User: One glutamate on a toxin from Ekhidna is met by both chains of my antibody Fv, and I want to understand the site around it.

The toxin: MGLNEGYILSEPAENDLDDIFFYSLQYGDKPAVDYQEKLISTFKRLGKYPNSGITRDDIRKGLRQTISEKHAIFYRIRDGYVFILRILHHSRDVERYF

The starting Fv: VH: QVQLQESGPGLVKPSETLSLTCTVSGGSRYSIISKRGWIRQPPGKGLEWIGSISFIGNTVYNPSLKSRVTISVDTSKNQFSLKMNSMTAADTAVYYCARLSRFNDSSDPTQTIRVFEYWGQGTLVTVSS VL: QSALTQPPSVSGAPGQRVAISCTGSSADIDSIIYFHWYQQLPRTAPKLLIYGNSNRPSGVPDRFSGSQSGTSASLVITGLQPEDEADYFCQSSDTFNGLHVFGTGTKVTVL

The predicted pose of the binder on its target:
């Protein structure tokens, strides 16, 4: 189980977040931290407003999406929590991951 | 080379809170973002995973212990900690801290394997009056 | 989830083959489960022996091998040596929810 605040990070989403952070370090420590904080802030907002992302039933039943900067955050609502499934760069072919 | 060391009291009274700290030393810059965890072993018995934490503080707990366990991280000190409330004699055990290593699955490159590769030496915690 | 089930003990003469089963894992539909194995010598921390079902870390002899079938895993030791006398634990990891479950442990005795 991930952090409280109405959201849970799946392990694939944690892996995506780590990869994004590691990639971002090439631009400096502060940009990497700032970007990560924006992503986490978006997770918290989703936990508070679970229906704020758009539906993506076209990809998989129950899937929802929101955008934060250069990444799409994919999630479901399960058992009263927002369950963050993946964090994918907007250039990625989403269907490969679902 | 990565090293982990547990520290904290060896004796805890029934109903009180256990507090342990693990200090991680060595390793690369990438090792900072590694997940860390706590595992315990009652004397002469098996291993039990307590929980894991990422460097951003995202936690996963063993469901059987979740109600009384808190794991936290202090990335500035390269430390992470365990607090376990309401200790009883059944909680007497060697407590290990460990670091998860991350590997790609060679048969499925889209999958990531996380495994407790680096372990501390363990610290015995006895719950007794 | 309850601990994974392992036989309490197995034994063999030097040079023989022993196998340890690990059963009882369950998974969410979104989950992939990996099995790992640890060797624990008396009064020491567990040492990673097999990860991701069948991979050996550097320094682990190739007489140790792991496999998975469905929700079960197996550790095989061939060419059994006296120093292999130890406790062995399987452990499952769930790639989706991050949960870990250890097995009950198996004592290997070298006769």
């Amino acid at each position: 189980m991930g952090l409280n605040e109405g959201y849970i990070l799946s392990e694939p989403a944690e892996n995506d977040l780590d990869d994004i952070f590691f990639y971002s370090l090439q631009y400096g420590d502060k940009p990497a931290v700032d970007y990560q904080e924006k992503l986490i802030s978006t997770f918290k907002r989703l936990g508070k407003y679970p229906n704020s992302g758009i539906t993506r039933d076209d990809i998989r039943k129950g899937l929802r999406q929101t955008i934060s900067e250069k990444h799409a955050i994919f999630y479901r609502i399960r058992d009263g929590y927002v369950f963050i499934l993946r964090i994918l760069h907007h250039s990625r072919d989403v269907e490969r991951y679902f | 080379q990565v090293q982990l060391q547990e520290s904290g009291p060896g004796l805890v009274k029934p109903s009180e809170t256990l507090s342990l700290t693990c200090t991680v030393s060595g390793g690369s810059r990438y090792s900072i973002i590694s997940k860390r965890g706590w595992i315990r072993q009652p004397p002469g018995k098996g291993l039990e995973w307590i929980g894991s934490i990422s460097f951003i503080g995202n936690t996963v707990y063993n469901p059987s212990l979740k109600s009384r366990v808190t794991i936290s991280v202090d990335t500035s000190k390269n430390q992470f900690s365990l607090k376990m409330n309401s200790m009883t004699a059944a909680d007497t055990a060697v407590y290990y801290c460990a670091r998860l290593s991350r590997f790609n699955d060679s048969s499925d490159p889209t999958q990531t394997i996380r495994v407790f590769e680096y372990w501390g030496q363990g610290t015995l915690v006895t719950v007794s009056s | 989830q309850s601990a994974l089930t392992q036989p309490p003990s197995v034994s063999g003469a030097p040079g023989q083959r022993v196998a340890i089963s690990c059963t009882g894992s369950s998974a969410d539909i979104d989950s992939i489960i990996y099995f790992h194995w640890y060797q624990q010598l008396p009064r020491t921390a567990p040492k990673l022996l097999i990860y991701g079902n069948s991979n050996r870390p550097s320094g682990v002899p190739d007489r140790f091998s792991g496999s998975q079938s469905g929700t079960s895993a197996s550790l095989v030791i061939t060419g059994l040596q006296p120093e292999d006398e130890a406790d062995y634990f399987c452990q499952s990891s769930d790639t989706f929810n991050g949960l870990h479950v250890f097995g009950t442990g198996t004592k290997v005795t070298v006769l």

Advisor: That is toxin Glu11, which pairs with heavy Lys35 and heavy Arg114 and shares a backbone hydrogen bond with light Phe96. All structures and binding outcomes here are computed, not measured. Numbering is sequential along each chain. Antibody residues are marked heavy or light, and the rest are the toxin's.

User: Light Gly98, in CDR-L3, only grazes Glu11. Does light Gly98 to Gln make the antibody stick better?

Advisor: Yes, predicted binding improves greatly, and this candidate becomes the current lead. The glutamine hydrogen-bonds to the Leu9 backbone and lies against Ser10 and Glu11, probably anchoring a stretch that glycine cannot reach. Several heavy chain contacts also shift.

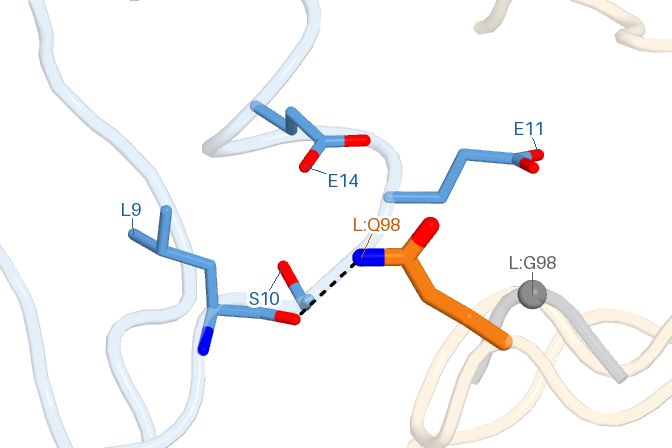
Light Gly98 to Gln near Leu9, Ser10, Glu11 and Glu14, with the old residue gray, the new one orange and the toxin's residues blue. These views use one predicted model apiece and draw its polar contacts as dashes; the description keeps to bonds found in a majority of the models.

User: Is heavy Phe55 to Leu with light Asp28 to Ser worth pursuing? The phenylalanine rests on Phe21, and the aspartate forms a salt bridge with Arg78.

Advisor: No, it is predicted to bind worse. Both replacements only brush the old partners. Losing the contact between aromatic rings is a plausible cost, though this pair cannot separate the two effects.

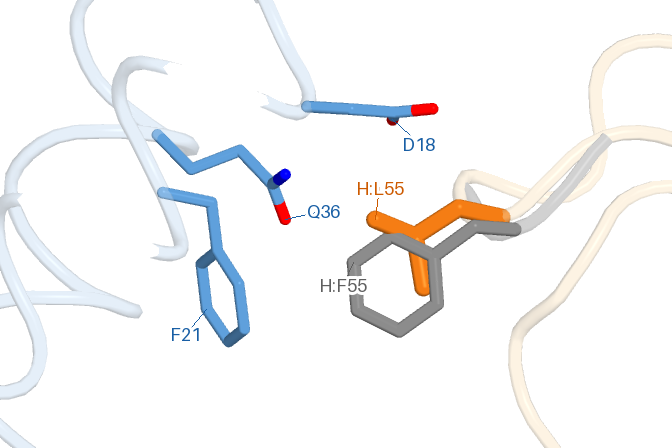
Heavy Phe55 to Leu beside toxin Asp18, Phe21 and Gln36.

User: Any benefit from heavy Ile56 to Thr plus heavy Arg102 to Lys? The isoleucine touches Leu17, while the arginine lies against Asn15 and pairs with Asp19.

Advisor: None, it is a predicted liability. The lysine keeps Asp19 but loses Asn15, and the threonine touches Leu17 and Gln36. A smaller, more polar side chain may suit the hydrophobic Leu17 less well.

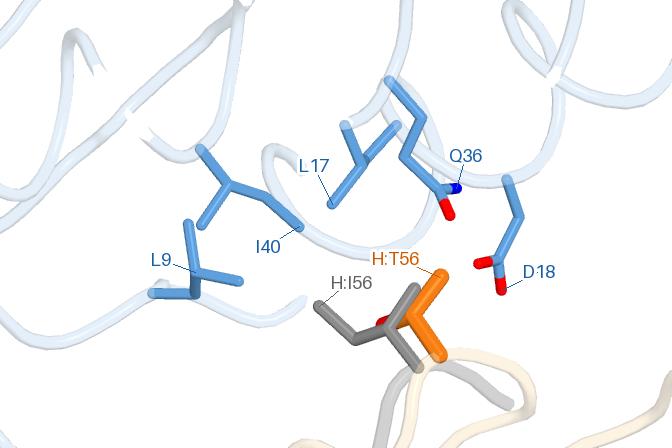
Heavy Ile56 to Thr near toxin Leu17, Gln36 and Ile40.

User: Heavy Ile33 contacts Phe22, and heavy Asn58 hydrogen-bonds to Glu14. Might heavy Ile33 to Val with heavy Asn58 to Lys bind more poorly?

Advisor: No, predicted binding is similar, so the current lead stays. The valine meets Asp18 instead, and the lysine lies along Tyr7 and bonds to its backbone. Heavy Lys35 loses its bridge to Glu11, so gains and losses may cancel.

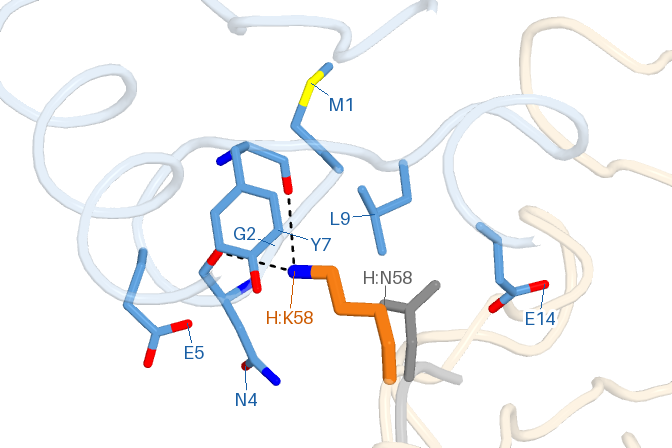
Heavy Asn58 to Lys near toxin Tyr7, Leu9 and Glu14.

User: How does heavy Thr59 to Phe with light Asp28 to Gly change binding? The threonine skims Met1, and the aspartate pairs with Arg78.

Advisor: It sharply erodes predicted binding. The phenylalanine meets Gly2, the glycine has no lasting contact, and packing on Leu17 and Pro12 is lost elsewhere. New bulk in one loop or flexibility in the other may disturb the fit.

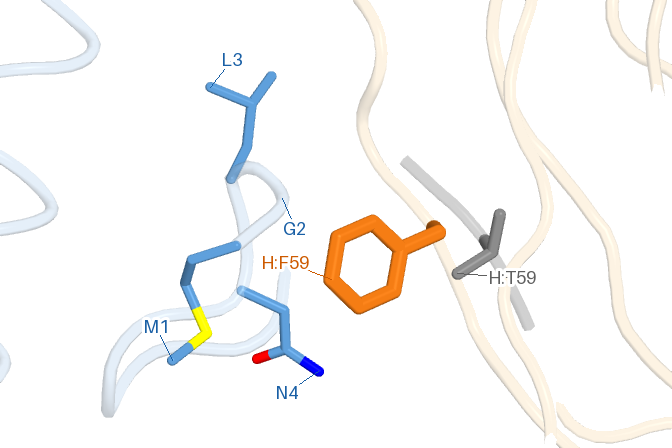
Heavy Thr59 to Phe beside toxin Met1, Gly2, Leu3 and Asn4.

User: Does heavy Asn58 to Tyr with light His100 to Arg tighten binding? The asparagine bonds to Glu14, and the histidine has no stable toxin partner.

Advisor: Yes, modelled binding improves, and both mutations enter the current lead. The tyrosine packs against Leu3 and Leu9 and hydrogen-bonds to the Leu9 backbone, while the arginine forms a salt bridge with Glu11. Light Gln98 also gains a bond to Glu14. Covering hydrophobic surface and matching a negative charge could both contribute.

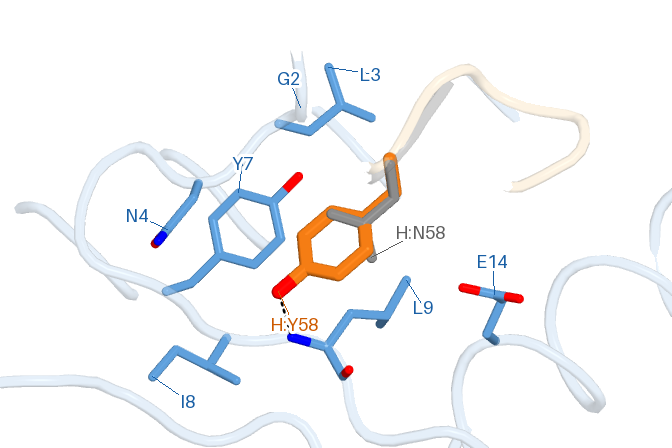
Heavy Asn58 to Tyr among toxin Leu3, Tyr7, Leu9 and Glu14.

User: Heavy Lys35 bridges Glu11 and Glu14, and light Phe96 sits against Arg78, Phe83 and Leu85. Is heavy Lys35 to Arg with light Phe96 to Arg worth pursuing?

Advisor: No, it is expected to bind far worse. Heavy Arg35 holds only Glu14. Light Arg96 still touches Phe83 but brings a positive charge close to Arg78, so repulsion is a likely contributor.

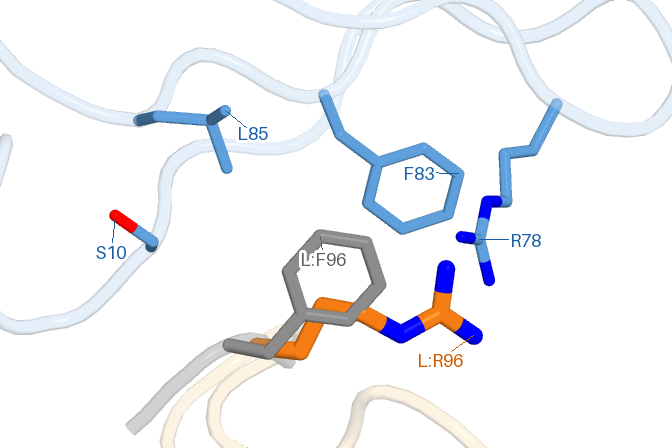
Light Phe96 to Arg near toxin Arg78, Phe83 and Leu85.

User: Any benefit from light Phe96 to Leu, at that same patch, together with heavy Gln111 to Met? The glutamine scarcely reaches Pro12 and Arg86.

Advisor: Yes, a predicted benefit, and this candidate becomes the current lead. The methionine settles on Pro12, the leucine keeps only Phe83, and heavy Tyr58 gains Tyr7. Nonpolar side chains seem to suit both spots, although neither mutation can be credited alone.

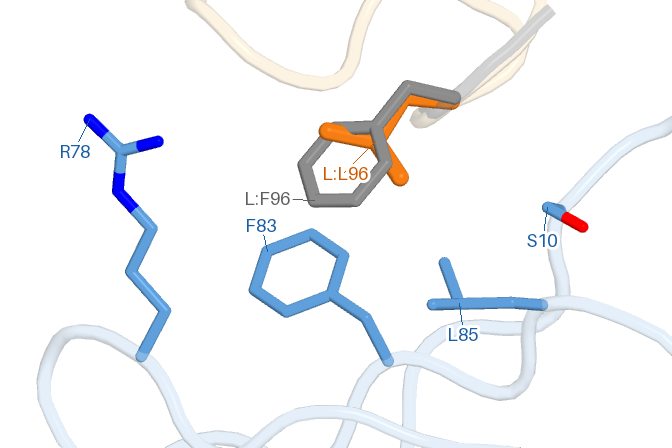
Light Phe96 to Leu near toxin Arg78, Phe83 and Leu85.

User: Might heavy Val60 to Leu with light Asp30 to Asn bind more poorly? The valine makes no steady contact, and the aspartate pairs with Arg76 and Arg78.

Advisor: Yes, poorer binding is expected. The leucine also stays off the toxin, while the asparagine only brushes Arg60, Arg76 and Arg78. Removing a negative charge from this basic patch is the likeliest cause.

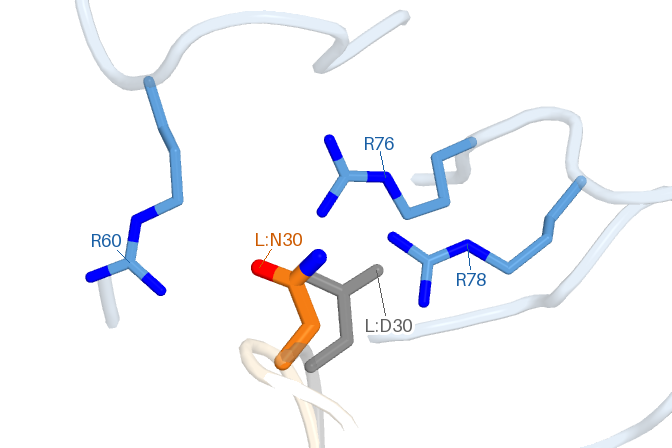
Light Asp30 to Asn facing toxin Arg60, Arg76 and Arg78.

User: What does heavy Arg102 to Gly with light Asp28 to Met do to binding? The arginine contacts Asn15 and Asp19, and the aspartate contacts Arg78.

Advisor: It leaves predicted binding as is, and neither mutation is kept. Both salt bridges go, but the methionine finds Phe83, and new backbone hydrogen bonds reach Asn15 and Arg78. Either these compensate or the bridges contribute little.

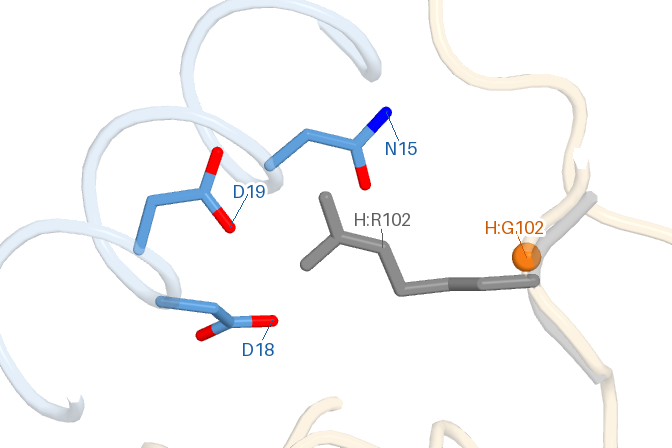
Heavy Arg102 to Gly beside toxin Asn15, Asp18 and Asp19.

User: Heavy Tyr58 lies on Tyr7 and Leu9 and bonds to the Leu9 backbone. Does heavy Tyr58 to Pro make the antibody stick better?

Advisor: No, it makes predicted binding worse. Proline still touches Leu9 but loses Tyr7 and the hydrogen bond. The tyrosine's reach and bonding probably matter, and proline may also constrain the loop.

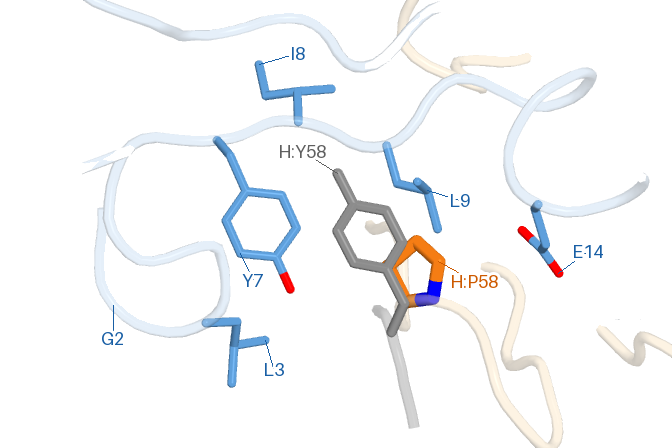
Heavy Tyr58 to Pro near toxin Tyr7, Leu9 and Glu14.

User: Is heavy Lys35 to Arg with heavy Thr112 to Leu worth pursuing? The lysine pairs with Glu11 and Glu14, and the threonine grazes Glu11 and Asn15.

Advisor: Not for binding, which is predicted to be about unchanged. The arginine keeps only Glu14, and the leucine rests against Asn15. This points to light Arg96 as the main trouble in the earlier candidate with heavy Arg35, unless the leucine masks a cost here.

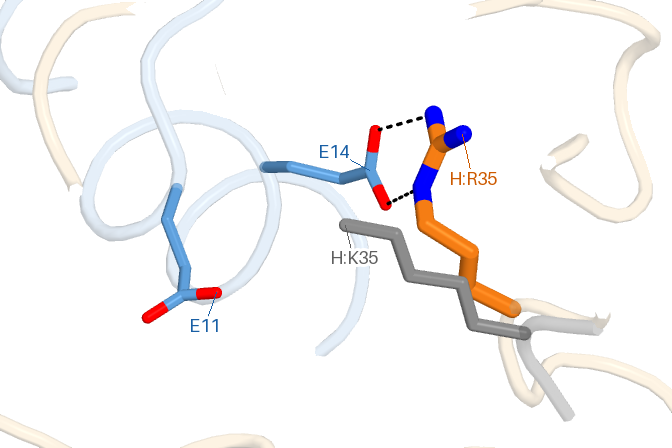
Heavy Lys35 to Arg facing toxin Glu11 and Glu14.

User: Any benefit from heavy Ser54 to Tyr with heavy Gly57 to Pro? The serine touches Glu14, and the glycine has no regular partner.

Advisor: No benefit and no harm are predicted, so the current lead stands. The tyrosine covers Glu14 and Asp18 and hydrogen-bonds to the latter, while the proline skims Asn4. The contacts do not explain why this brings no gain.

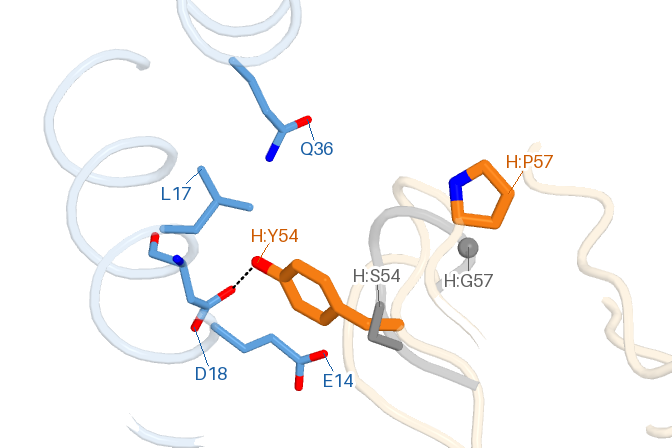
Heavy Ser54 to Tyr and heavy Gly57 to Pro near toxin Glu14, Leu17, Asp18 and Gln36.

User: Light Thr95 touches Pro12 and shares a backbone hydrogen bond with Glu11. Might light Thr95 to Gly bind more poorly?

Advisor: No, similar binding is expected, and the threonine stays. Glycine keeps the backbone bond, and light Ile32 takes over contact with Pro12, which may be why the side chain is dispensable.

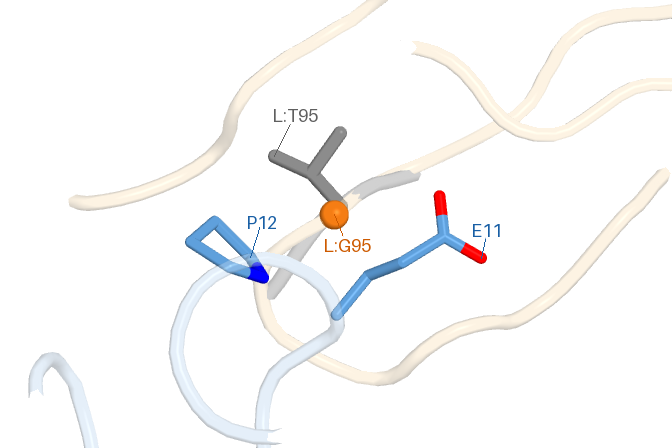
Light Thr95 to Gly beside toxin Glu11 and Pro12.

User: How does light Asp28 to Ala alone change binding, given the aspartate's salt bridge with Arg78?

Advisor: Computed binding stays about where it is, and the current lead is retained. Alanine hardly reaches Arg78, so that bridge appears to add little. Suspicion for the earlier losses therefore shifts toward heavy Leu55 and heavy Phe59, though serine or glycine at light position 28 could carry costs of their own.

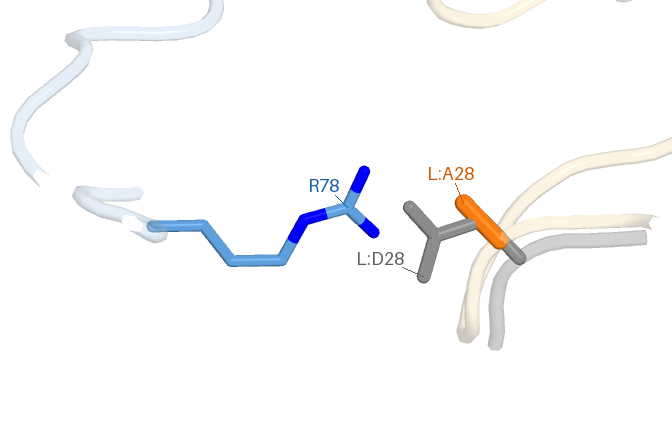
Light Asp28 to Ala beside toxin Arg78.

User: Does heavy Thr110 to Ala with heavy Arg114 to Tyr improve binding? The threonine touches Tyr97 and bonds through its backbone to Arg86. The arginine lies on Glu11, bonds to Asn15 and pairs with Asp18.

Advisor: No, predicted binding is worse. The alanine preserves both contacts, and the tyrosine keeps Glu11 and Asn15 but cannot form the salt bridge with Asp18. That lost charge pair is the likelier cause, although it is not tested alone.

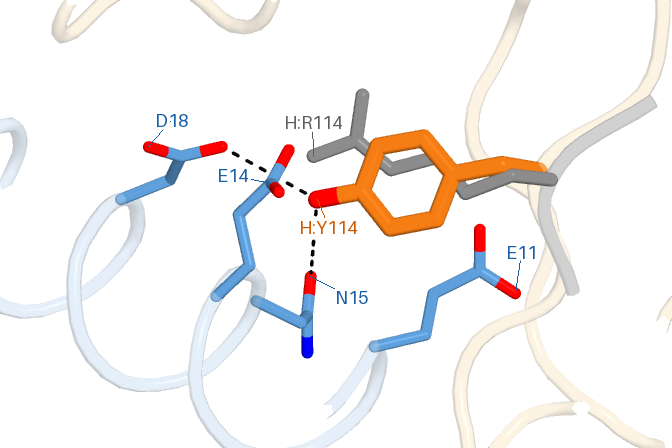
Heavy Arg114 to Tyr among toxin Glu11, Glu14, Asn15 and Asp18.

User: Which candidate is best overall?

Advisor: The one combining light Gly98 to Gln, heavy Asn58 to Tyr, light His100 to Arg, heavy Gln111 to Met and light Phe96 to Leu. It is predicted to bind far better than the starting Fv, with a confidently modelled interface.

Its sequence: VH: QVQLQESGPGLVKPSETLSLTCTVSGGSRYSIISKRGWIRQPPGKGLEWIGSISFIGYTVYNPSLKSRVTISVDTSKNQFSLKMNSMTAADTAVYYCARLSRFNDSSDPTMTIRVFEYWGQGTLVTVSS VL: QSALTQPPSVSGAPGQRVAISCTGSSADIDSIIYFHWYQQLPRTAPKLLIYGNSNRPSGVPDRFSGSQSGTSASLVITGLQPEDEADYFCQSSDTLNQLRVFGTGTKVTVL

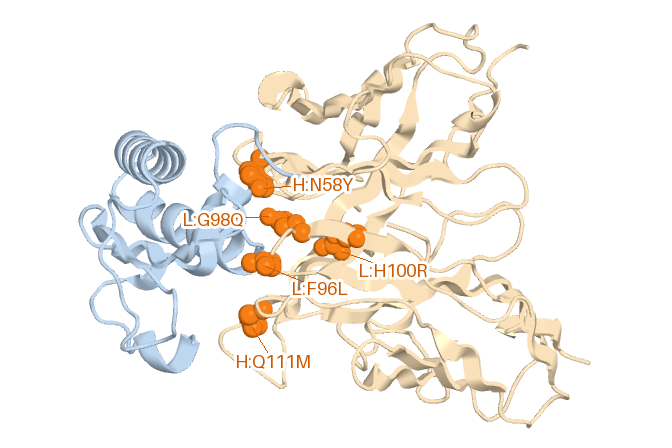
The whole final complex, with the toxin pale blue, the antibody pale orange and the side chains that differ from the start as orange spheres.

User: What does this toxin want from a binder?

Advisor: The predictions favor side chains that reach the Leu9 backbone and pack around it. Light Gln98 and heavy Tyr58 have the clearest support, each from a single mutation.

Paired mutations give less direct evidence for matching charges: heavy Lys35, heavy Arg114 and light Arg100 against the acidic helix bearing Glu11, Glu14 and Asp18, and light Asp30 against Arg76 and Arg78. They also favor nonpolar packing, with heavy Phe55 on Phe21, heavy Ile56 on Leu17, heavy Met111 on Pro12 and light Leu96 on Phe83.

The predictions argue against proline at heavy position 58 and, less directly, a positive charge at light position 96, neutralizing light Asp30 or heavy Arg114, shrinking heavy Phe55 or heavy Ile56, and bulk at heavy position 59. An extra contact does not by itself promise better predicted binding, and some existing ones, such as the salt bridge from light Asp28, appear dispensable.